A tryptophan on one of the target's helices marked this binding site, with aliphatic side chains near it and charged and polar ones around them. The target was a VHS domain-containing protein from flowering plants (Mesangiospermae), and the binder was a 67-residue miniprotein. All structures and outcomes here were computed by a structural model and remain unverified by experiment.

Target sequence: MAASDLVNAATNENLKEVDWGKNIQICELVAKHHGQGKDVIKSVKKRLRSKNTNVQLFSVMLLEMLLNNCGEHIHMQIIDNRVLPLLVKIVKKKTQMPVEERIFLLLEAVQTLVGGASGKFPQYYYAYCDLMVCTLNS

Starting binder sequence: MFYGKEFRSELKRILEKSEGKTEAEVAAELRALAAKYGAPITAADLLKLYRYYKKEGPEAVAILFRD

Backbone model:
Amino acid sequence: MAASDLVNAATNENLKEVDWGKNIQICELVAKHHGQGKDVIKSVKKRLRSKNTNVQLFSVMLLEMLLNNCGEHIHMQIIDNRVLPLLVKIVKKKTQMPVEERIFLLLEAVQTLVGGASGKFPQYYYAYCDLMVCTLNS
Amino acid sequence: MFYGKEFRSELKRILEKSEGKTEAEVAAELRALAAKYGAPITAADLLKLYRYYKKEGPEAVAILFRD
Repeated sequence: MAASDLVNAATNENLKEVDWGKNIQICELVAKHHGQGKDVIKSVKKRLRSKNTNVQLFSVMLLEMLLNNCGEHIHMQIIDNRVLPLLVKIVKKKTQMPVEERIFLLLEAVQTLVGGASGKFPQYYYAYCDLMVCTLNS
Repeated sequence: MFYGKEFRSELKRILEKSEGKTEAEVAAELRALAAKYGAPITAADLLKLYRYYKKEGPEAVAILFRD
């Protein structure tokens, strides 16, 4: 099964709640096969662009799972595929409030976890700071 | 998830000790856990995880608790 098929199933608009089984399956795939991380992240990025709030929300939740369970390689894929600018854009649009809040909290947590501006992946800190400036000005 | 070792240990303990408890009892423990550590995961998400754990067994969720 292609990585995009798994991601589409885990983020399907008809899901009533998060599908832990599908999310875990994707995390196991990426953890075993680091080469799959790129395709998974590209698919997540595509799903994050959805106008459907549920699809966006489940995509953020899948991203959380990947960040927690798939090691350092996933950070490189998130950064290289420009997922962080998309997350910032979603929050700045202020059209999908439950999704916006979840992204904000995710970026806050991840930038702390990876050491902020002085850490190995300061891009998370810069994305978080961009949102902090926006929040203070609104 | 931003979740450190303490959150993961507490969640694992709740799931492992859930044998013989009602879903309502487990839900209360998961609400307390979510309140203690905050977002981004919610108590509702954790309850869904508990139901998945009960259905599929501990090995199905093992990746969530690796260091």

Each mutant was made from, and compared with, the working design, meaning the best binder up to that point.

## Mutant 1: positions 1 and 49

The replacements M to T at position 1 and L to K at position 49 were classified as strongly affinity-reducing in the prediction. The binder's M1, in a loop, had made a backbone hydrogen bond to the target's N68, while L49, in helix 3, had rested against the target's W20. The mutant could not be placed reliably. Threonine keeps a backbone, so putting a charge beside the tryptophan seemed the likelier problem, though the two effects were not separated.

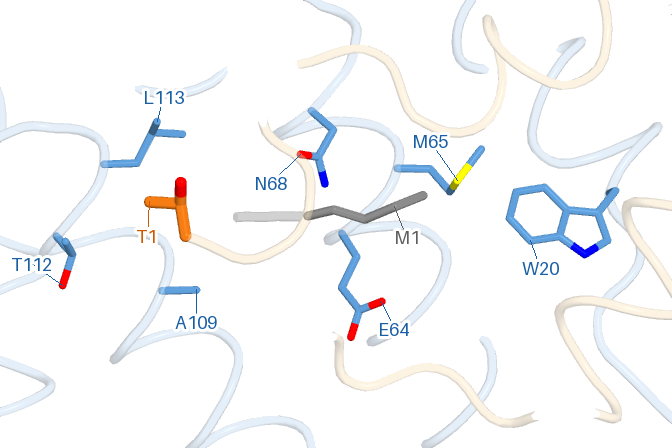
M to T at position 1, overlaid on the earlier pose near target W20, M65 and N68, with the old side chain gray, the new one orange and target residues blue. These views use one predicted model apiece and draw its polar contacts as dashes; a bond that most other predictions lack is treated as absent in the text.

## Mutant 2: positions 49 and 64

Introducing L to D at position 49 and L to G at position 64 gave a steep decline in predicted binding. Both leucines had touched the target's W20, and L64, in helix 4, had also met I24 and M65. No dependable pose emerged, plausibly because neither aspartate nor glycine could cover that nonpolar surface.

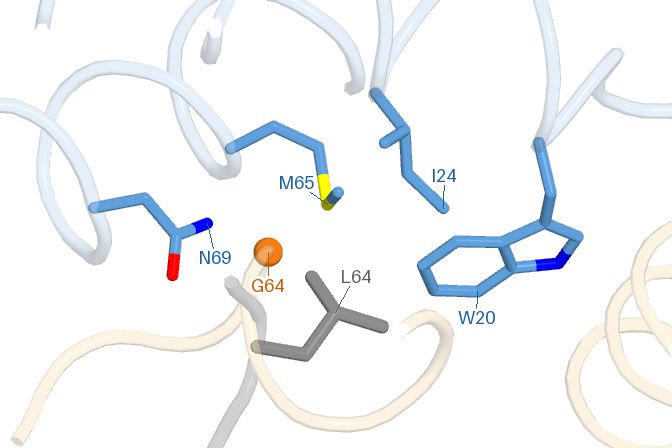
L to G at position 64, overlaid on the earlier pose beside target W20, I24, M65 and N69.

## Mutant 3: position 60

The consequence of A to L at position 60 was weakened binding in the model. The alanine, in helix 4, had only grazed the target's I24, and the mutant's placement was uncertain. Leucine may have been too bulky here, but the contacts did not explain the loss.

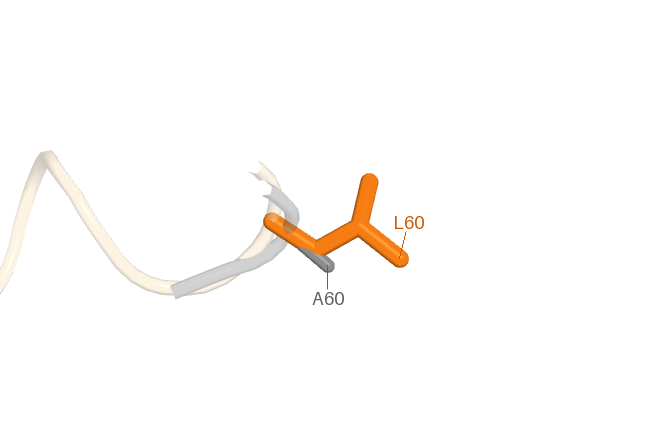
A to L at position 60, with no target residue near enough to be drawn.

## Mutant 4: position 64

With L to G at position 64 alone, predicted binding deteriorated sharply relative to the working design. The leucine had bridged the target's W20, I24 and M65, and without it no trustworthy pose was found. Glycine has no side chain and tends to loosen helices, so it probably both emptied this patch and unsettled helix 4.

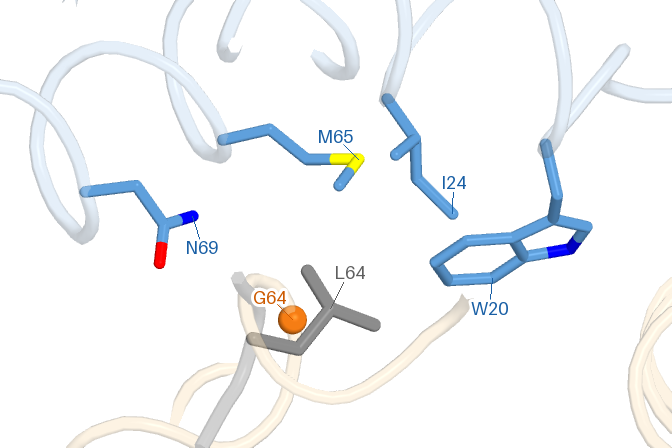
L to G at position 64, among target W20, I24, M65 and N69.

## Mutant 5: positions 52 and 64

The mutant with Y to R at position 52 and L to G at position 64 was predicted to perform far worse than the working design. The binder's Y52, in helix 3, had lain over the target's W20, G21 and I24, and the new complex was poorly defined. Because the glycine was very damaging by itself, arginine's share could not be judged.

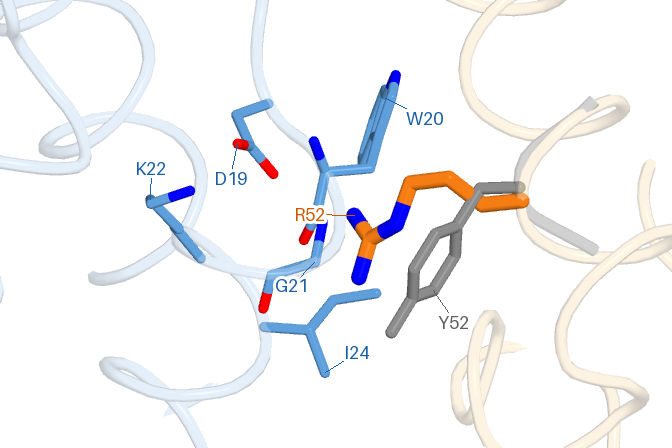
Y to R at position 52, overlaid on the earlier pose near target W20, G21 and I24.

## Mutant 6: position 63

The modelled interaction was essentially unaffected by I to V at position 63. The isoleucine, in helix 4, had reached the target's C27, E28 and N69, whereas the shorter valine kept only E28. A hydrogen bond from the binder's R8 to the target's N68 also disappeared. These contacts apparently added little, and the working design kept its isoleucine.

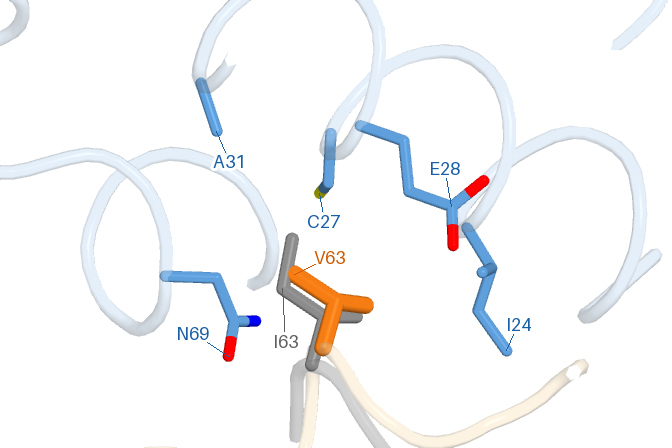
I to V at position 63, near target C27, E28 and N69.

## Mutant 7: positions 40 and 49

Together, P to W at position 40 and L to E at position 49 fell into the strongly affinity-reducing class of predictions. The binder's P40, in a loop, had hydrogen-bonded through its backbone to the target's R102, and L49 had touched W20. The model could not settle on a pose. A bulky ring in the loop, a carboxylate beside W20, or both could have been responsible.

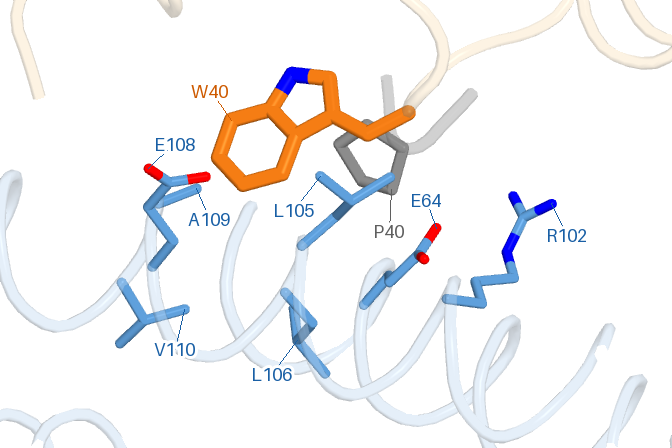
P to W at position 40, overlaid on the earlier pose near target R102, L105, L106 and A109.

## Mutant 8: position 49

Introducing only L to D at position 49 brought a large drop in computed binding. Leucine had offered the target's W20 a nonpolar partner, and the aspartate mutant had no reliable placement. Aspartate is short, costly to remove from water and poor at forming helices. Losing leucine's fit against the ring was a plausible theme in all the mutants at this position.

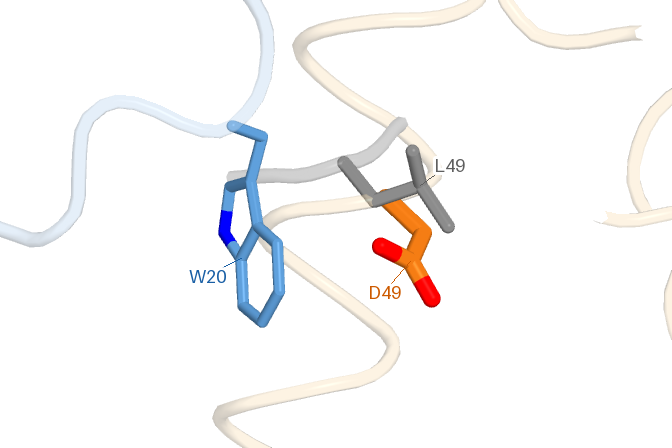
L to D at position 49, next to target W20.

## Mutant 9: position 64

The result of L to Y at position 64 was weaker predicted binding, though the loss was milder than with glycine. The leucine had fitted among the target's W20, I24 and M65, while the tyrosine mutant's pose was doubtful. Both a smaller and a larger residue had now lost ground, suggesting that shape mattered along with nonpolar surface.

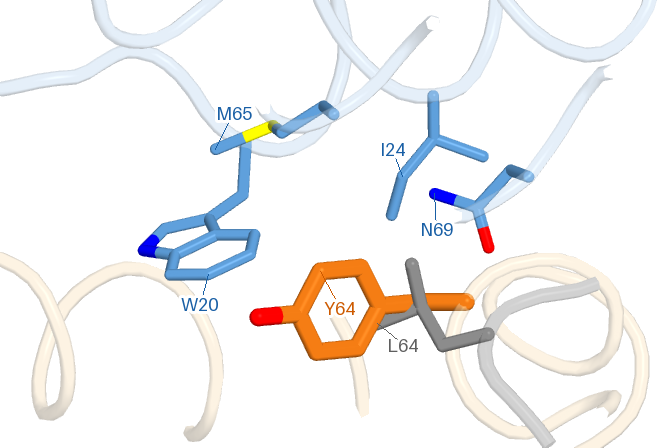
L to Y at position 64, among target W20, I24, M65 and N69.

## Mutant 10: positions 3 and 40

With Y to R at position 3 and P to G at position 40, predicted binding persisted about unchanged. The binder's Y3, in a loop, had brushed the target's N68, and arginine found no lasting partner. G40 preserved the hydrogen bond to the target's R102, which needed only the backbone, and the binder's F2 gained contact with L106. Neither replacement was carried forward.

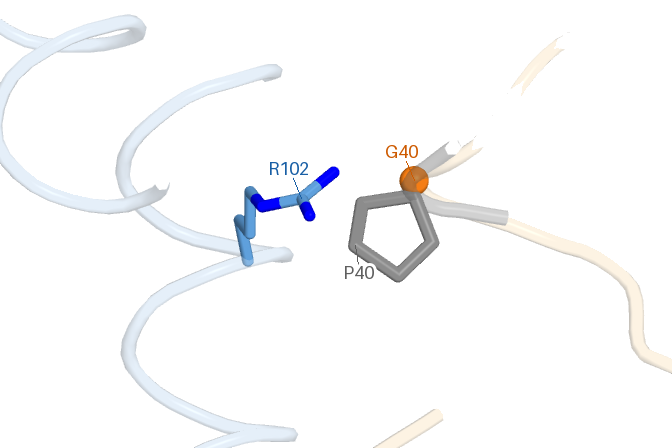
P to G at position 40 beside target R102, with the old binder overlaid on the new pose.

## Mutant 11: positions 3 and 49

The mutant carrying Y to F at position 3 and L to R at position 49 performed far worse than the working design in the model. Y3 had scarcely met the target's N68, L49 had leaned on W20, and the mutant's position was unresolved. Phenylalanine removes only a hydroxyl, so earlier results made the loss of leucine the likelier cause.

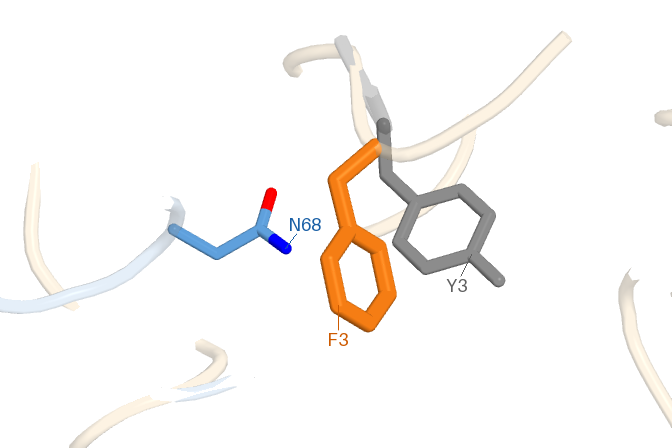
Y to F at position 3, overlaid on the earlier pose beside target N68.

## Mutant 12: positions 1 and 61

The predicted interaction suffered badly with M to L at position 1 and V to Y at position 61. M1's backbone had bonded to the target's N68, and V61, in helix 4, had sat against I24. No credible pose remained. Tyrosine may have crowded a space suited to valine, but neither replacement was tested alone.

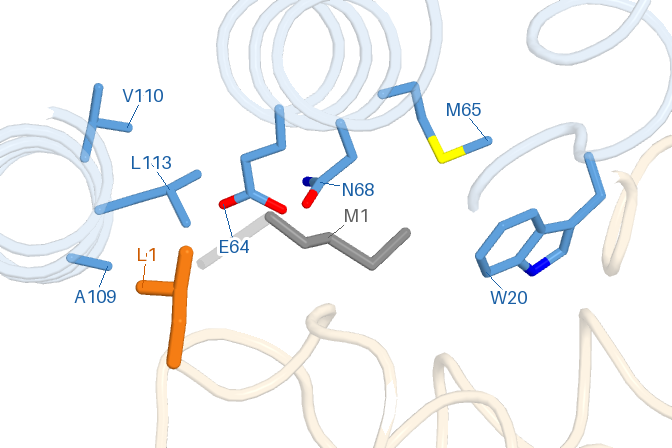
M to L at position 1, overlaid on the earlier pose near target E64, M65, N68 and A109.

## Mutant 13: positions 63 and 64

The pairing of I to M at position 63 and L to Y at position 64 was classed as affinity-reducing by the model. The original residues had covered the target from C27, E28 and N69 across to W20, I24 and M65, and the mutant could not be positioned with certainty. The outcome resembled that of the tyrosine alone, so methionine offered no evident rescue.

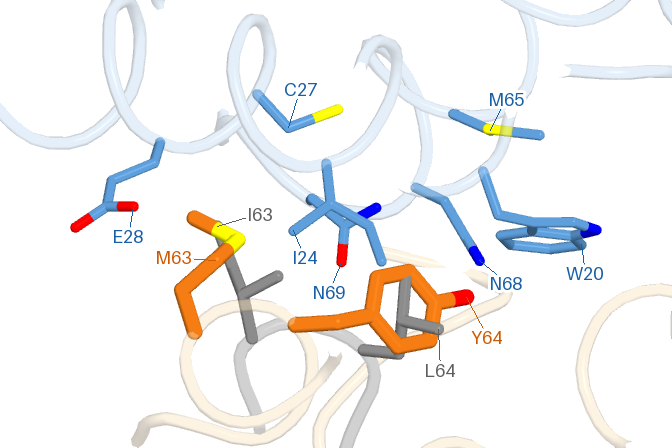
I to M at position 63 and L to Y at position 64, near target W20, I24, C27, E28 and M65.

## Mutant 14: positions 49 and 52

Introducing L to W at position 49 and Y to L at position 52 produced a severe decline in expected binding. Both original side chains had contacted the target's W20, with Y52 extending to G21 and I24. The mutant lacked a dependable pose even though both new residues were hydrophobic. Moving the aromatic bulk along helix 3 probably spoiled the fit, although the blame could not be divided.

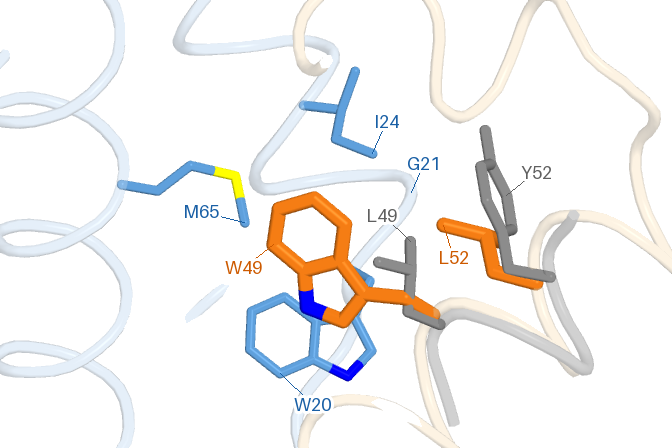
L to W at position 49 and Y to L at position 52, near target W20, G21, I24 and M65.

## Mutant 15: position 45

The consequence of D to E at position 45 was greatly strengthened binding in the prediction. The aspartate, in helix 3, had made a hydrogen bond with the target's W20 involving the backbone. Glutamate kept that bond, added contact with M61 and formed a salt bridge with R102. Its extra methylene apparently let the same charge reach the arginine while supplying some nonpolar surface. This mutant became the working design.

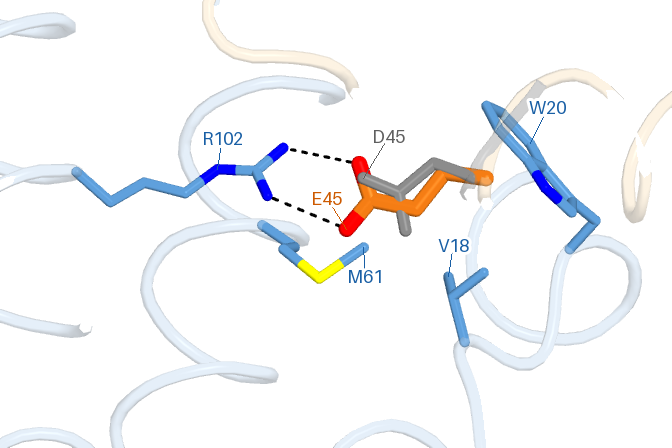
D to E at position 45, among target V18, W20, M61 and R102.

## Mutant 16: positions 41 and 48

With I to P at position 41 and K to T at position 48, predicted binding improved over the working design. In the loop, I41 had touched the target's W20, whereas proline only skimmed R102. In helix 3, K48 had formed a salt bridge with the target's E17. Threonine hydrogen-bonded to E17 instead and nestled against E17, V18 and W20.

Elsewhere, the binder's P40 gained contact with the target's R102, I63 with I24, and L64 with M65, while Y52 lost I24. Threonine's hydroxyl and methyl may have suited this partly polar surface, and proline may have stiffened the loop, but neither could be credited alone. Both joined E45 in the working design.

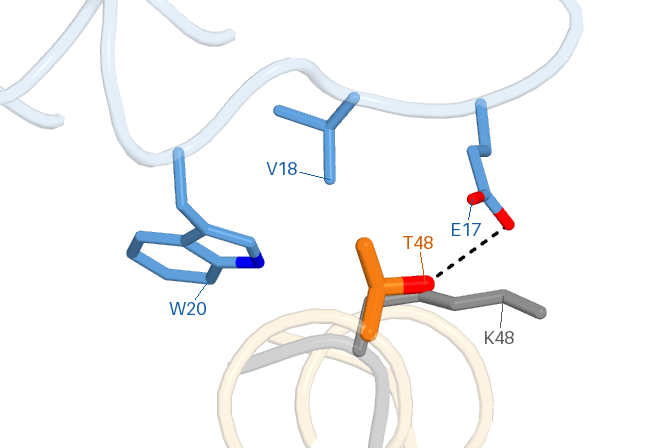
K to T at position 48, beside target E17, V18 and W20.

## Mutant 17: positions 4 and 17

The mutant with G to N at position 4 and K to E at position 17 was predicted to perform on par with the working design. Neither the binder's loop position 4 nor its position 17, in helix 1, touched the target consistently before or after. That likely explained why even a charge reversal passed unnoticed, and neither replacement was kept.

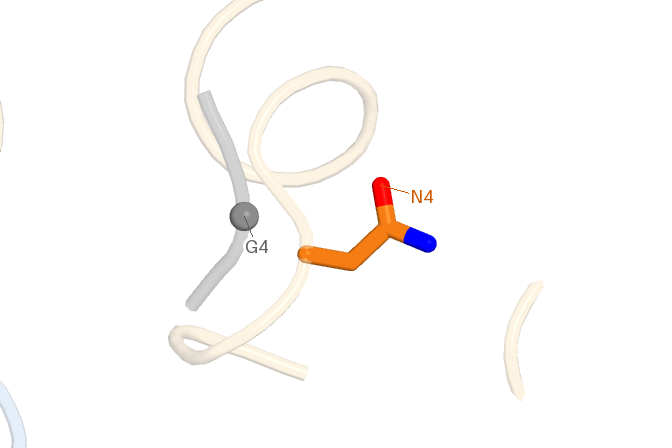
G to N at position 4, with no target residue near enough to be drawn.

## What the predictions favored

The best design overall was mutant 16, carrying D to E at position 45, I to P at position 41 and K to T at position 48. Its modelled interface was confident, and its predicted binding was far better than that of the starting binder.

Final binder sequence: MFYGKEFRSELKRILEKSEGKTEAEVAAELRALAAKYGAPPTAAELLTLYRYYKKEGPEAVAILFRD

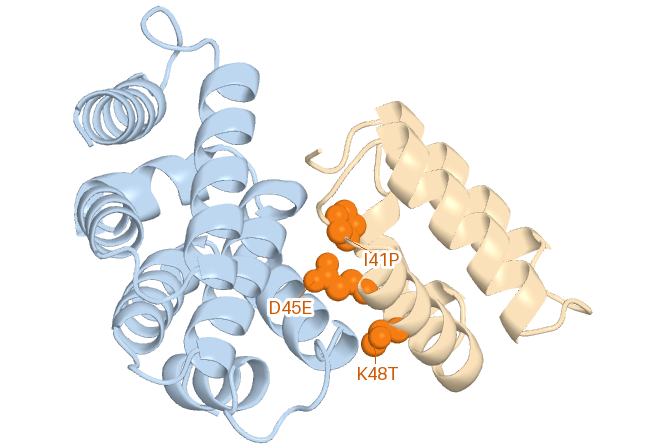
The final complex, with the target pale blue, the binder pale orange and side chains that differ from the start shown as orange spheres.

The predictions favored close, nonpolar coverage of the target's W20, I24 and M65. The binder's L49 and L64 had the clearest support, while Y52 and V61 shared this surface but were only changed alongside other residues.

Around that core, the model preferred glutamate at binder position 45, long enough to pair with the target's R102. It also favored threonine at 48, against the target's E17, V18 and W20, together with proline at 41. The binder's F2, Y3 and R8 met the target around N68, and P40 lay against R102 and L105. Valine was tolerated at 63, as were the paired replacements at 3 and 40 in mutant 10 and those away from the interface.

The changes to avoid, by these predictions, were aspartate and probably other charged residues at 49, glycine or tyrosine at 64, leucine at 60, and reshuffling the large side chains that cradled the target's W20.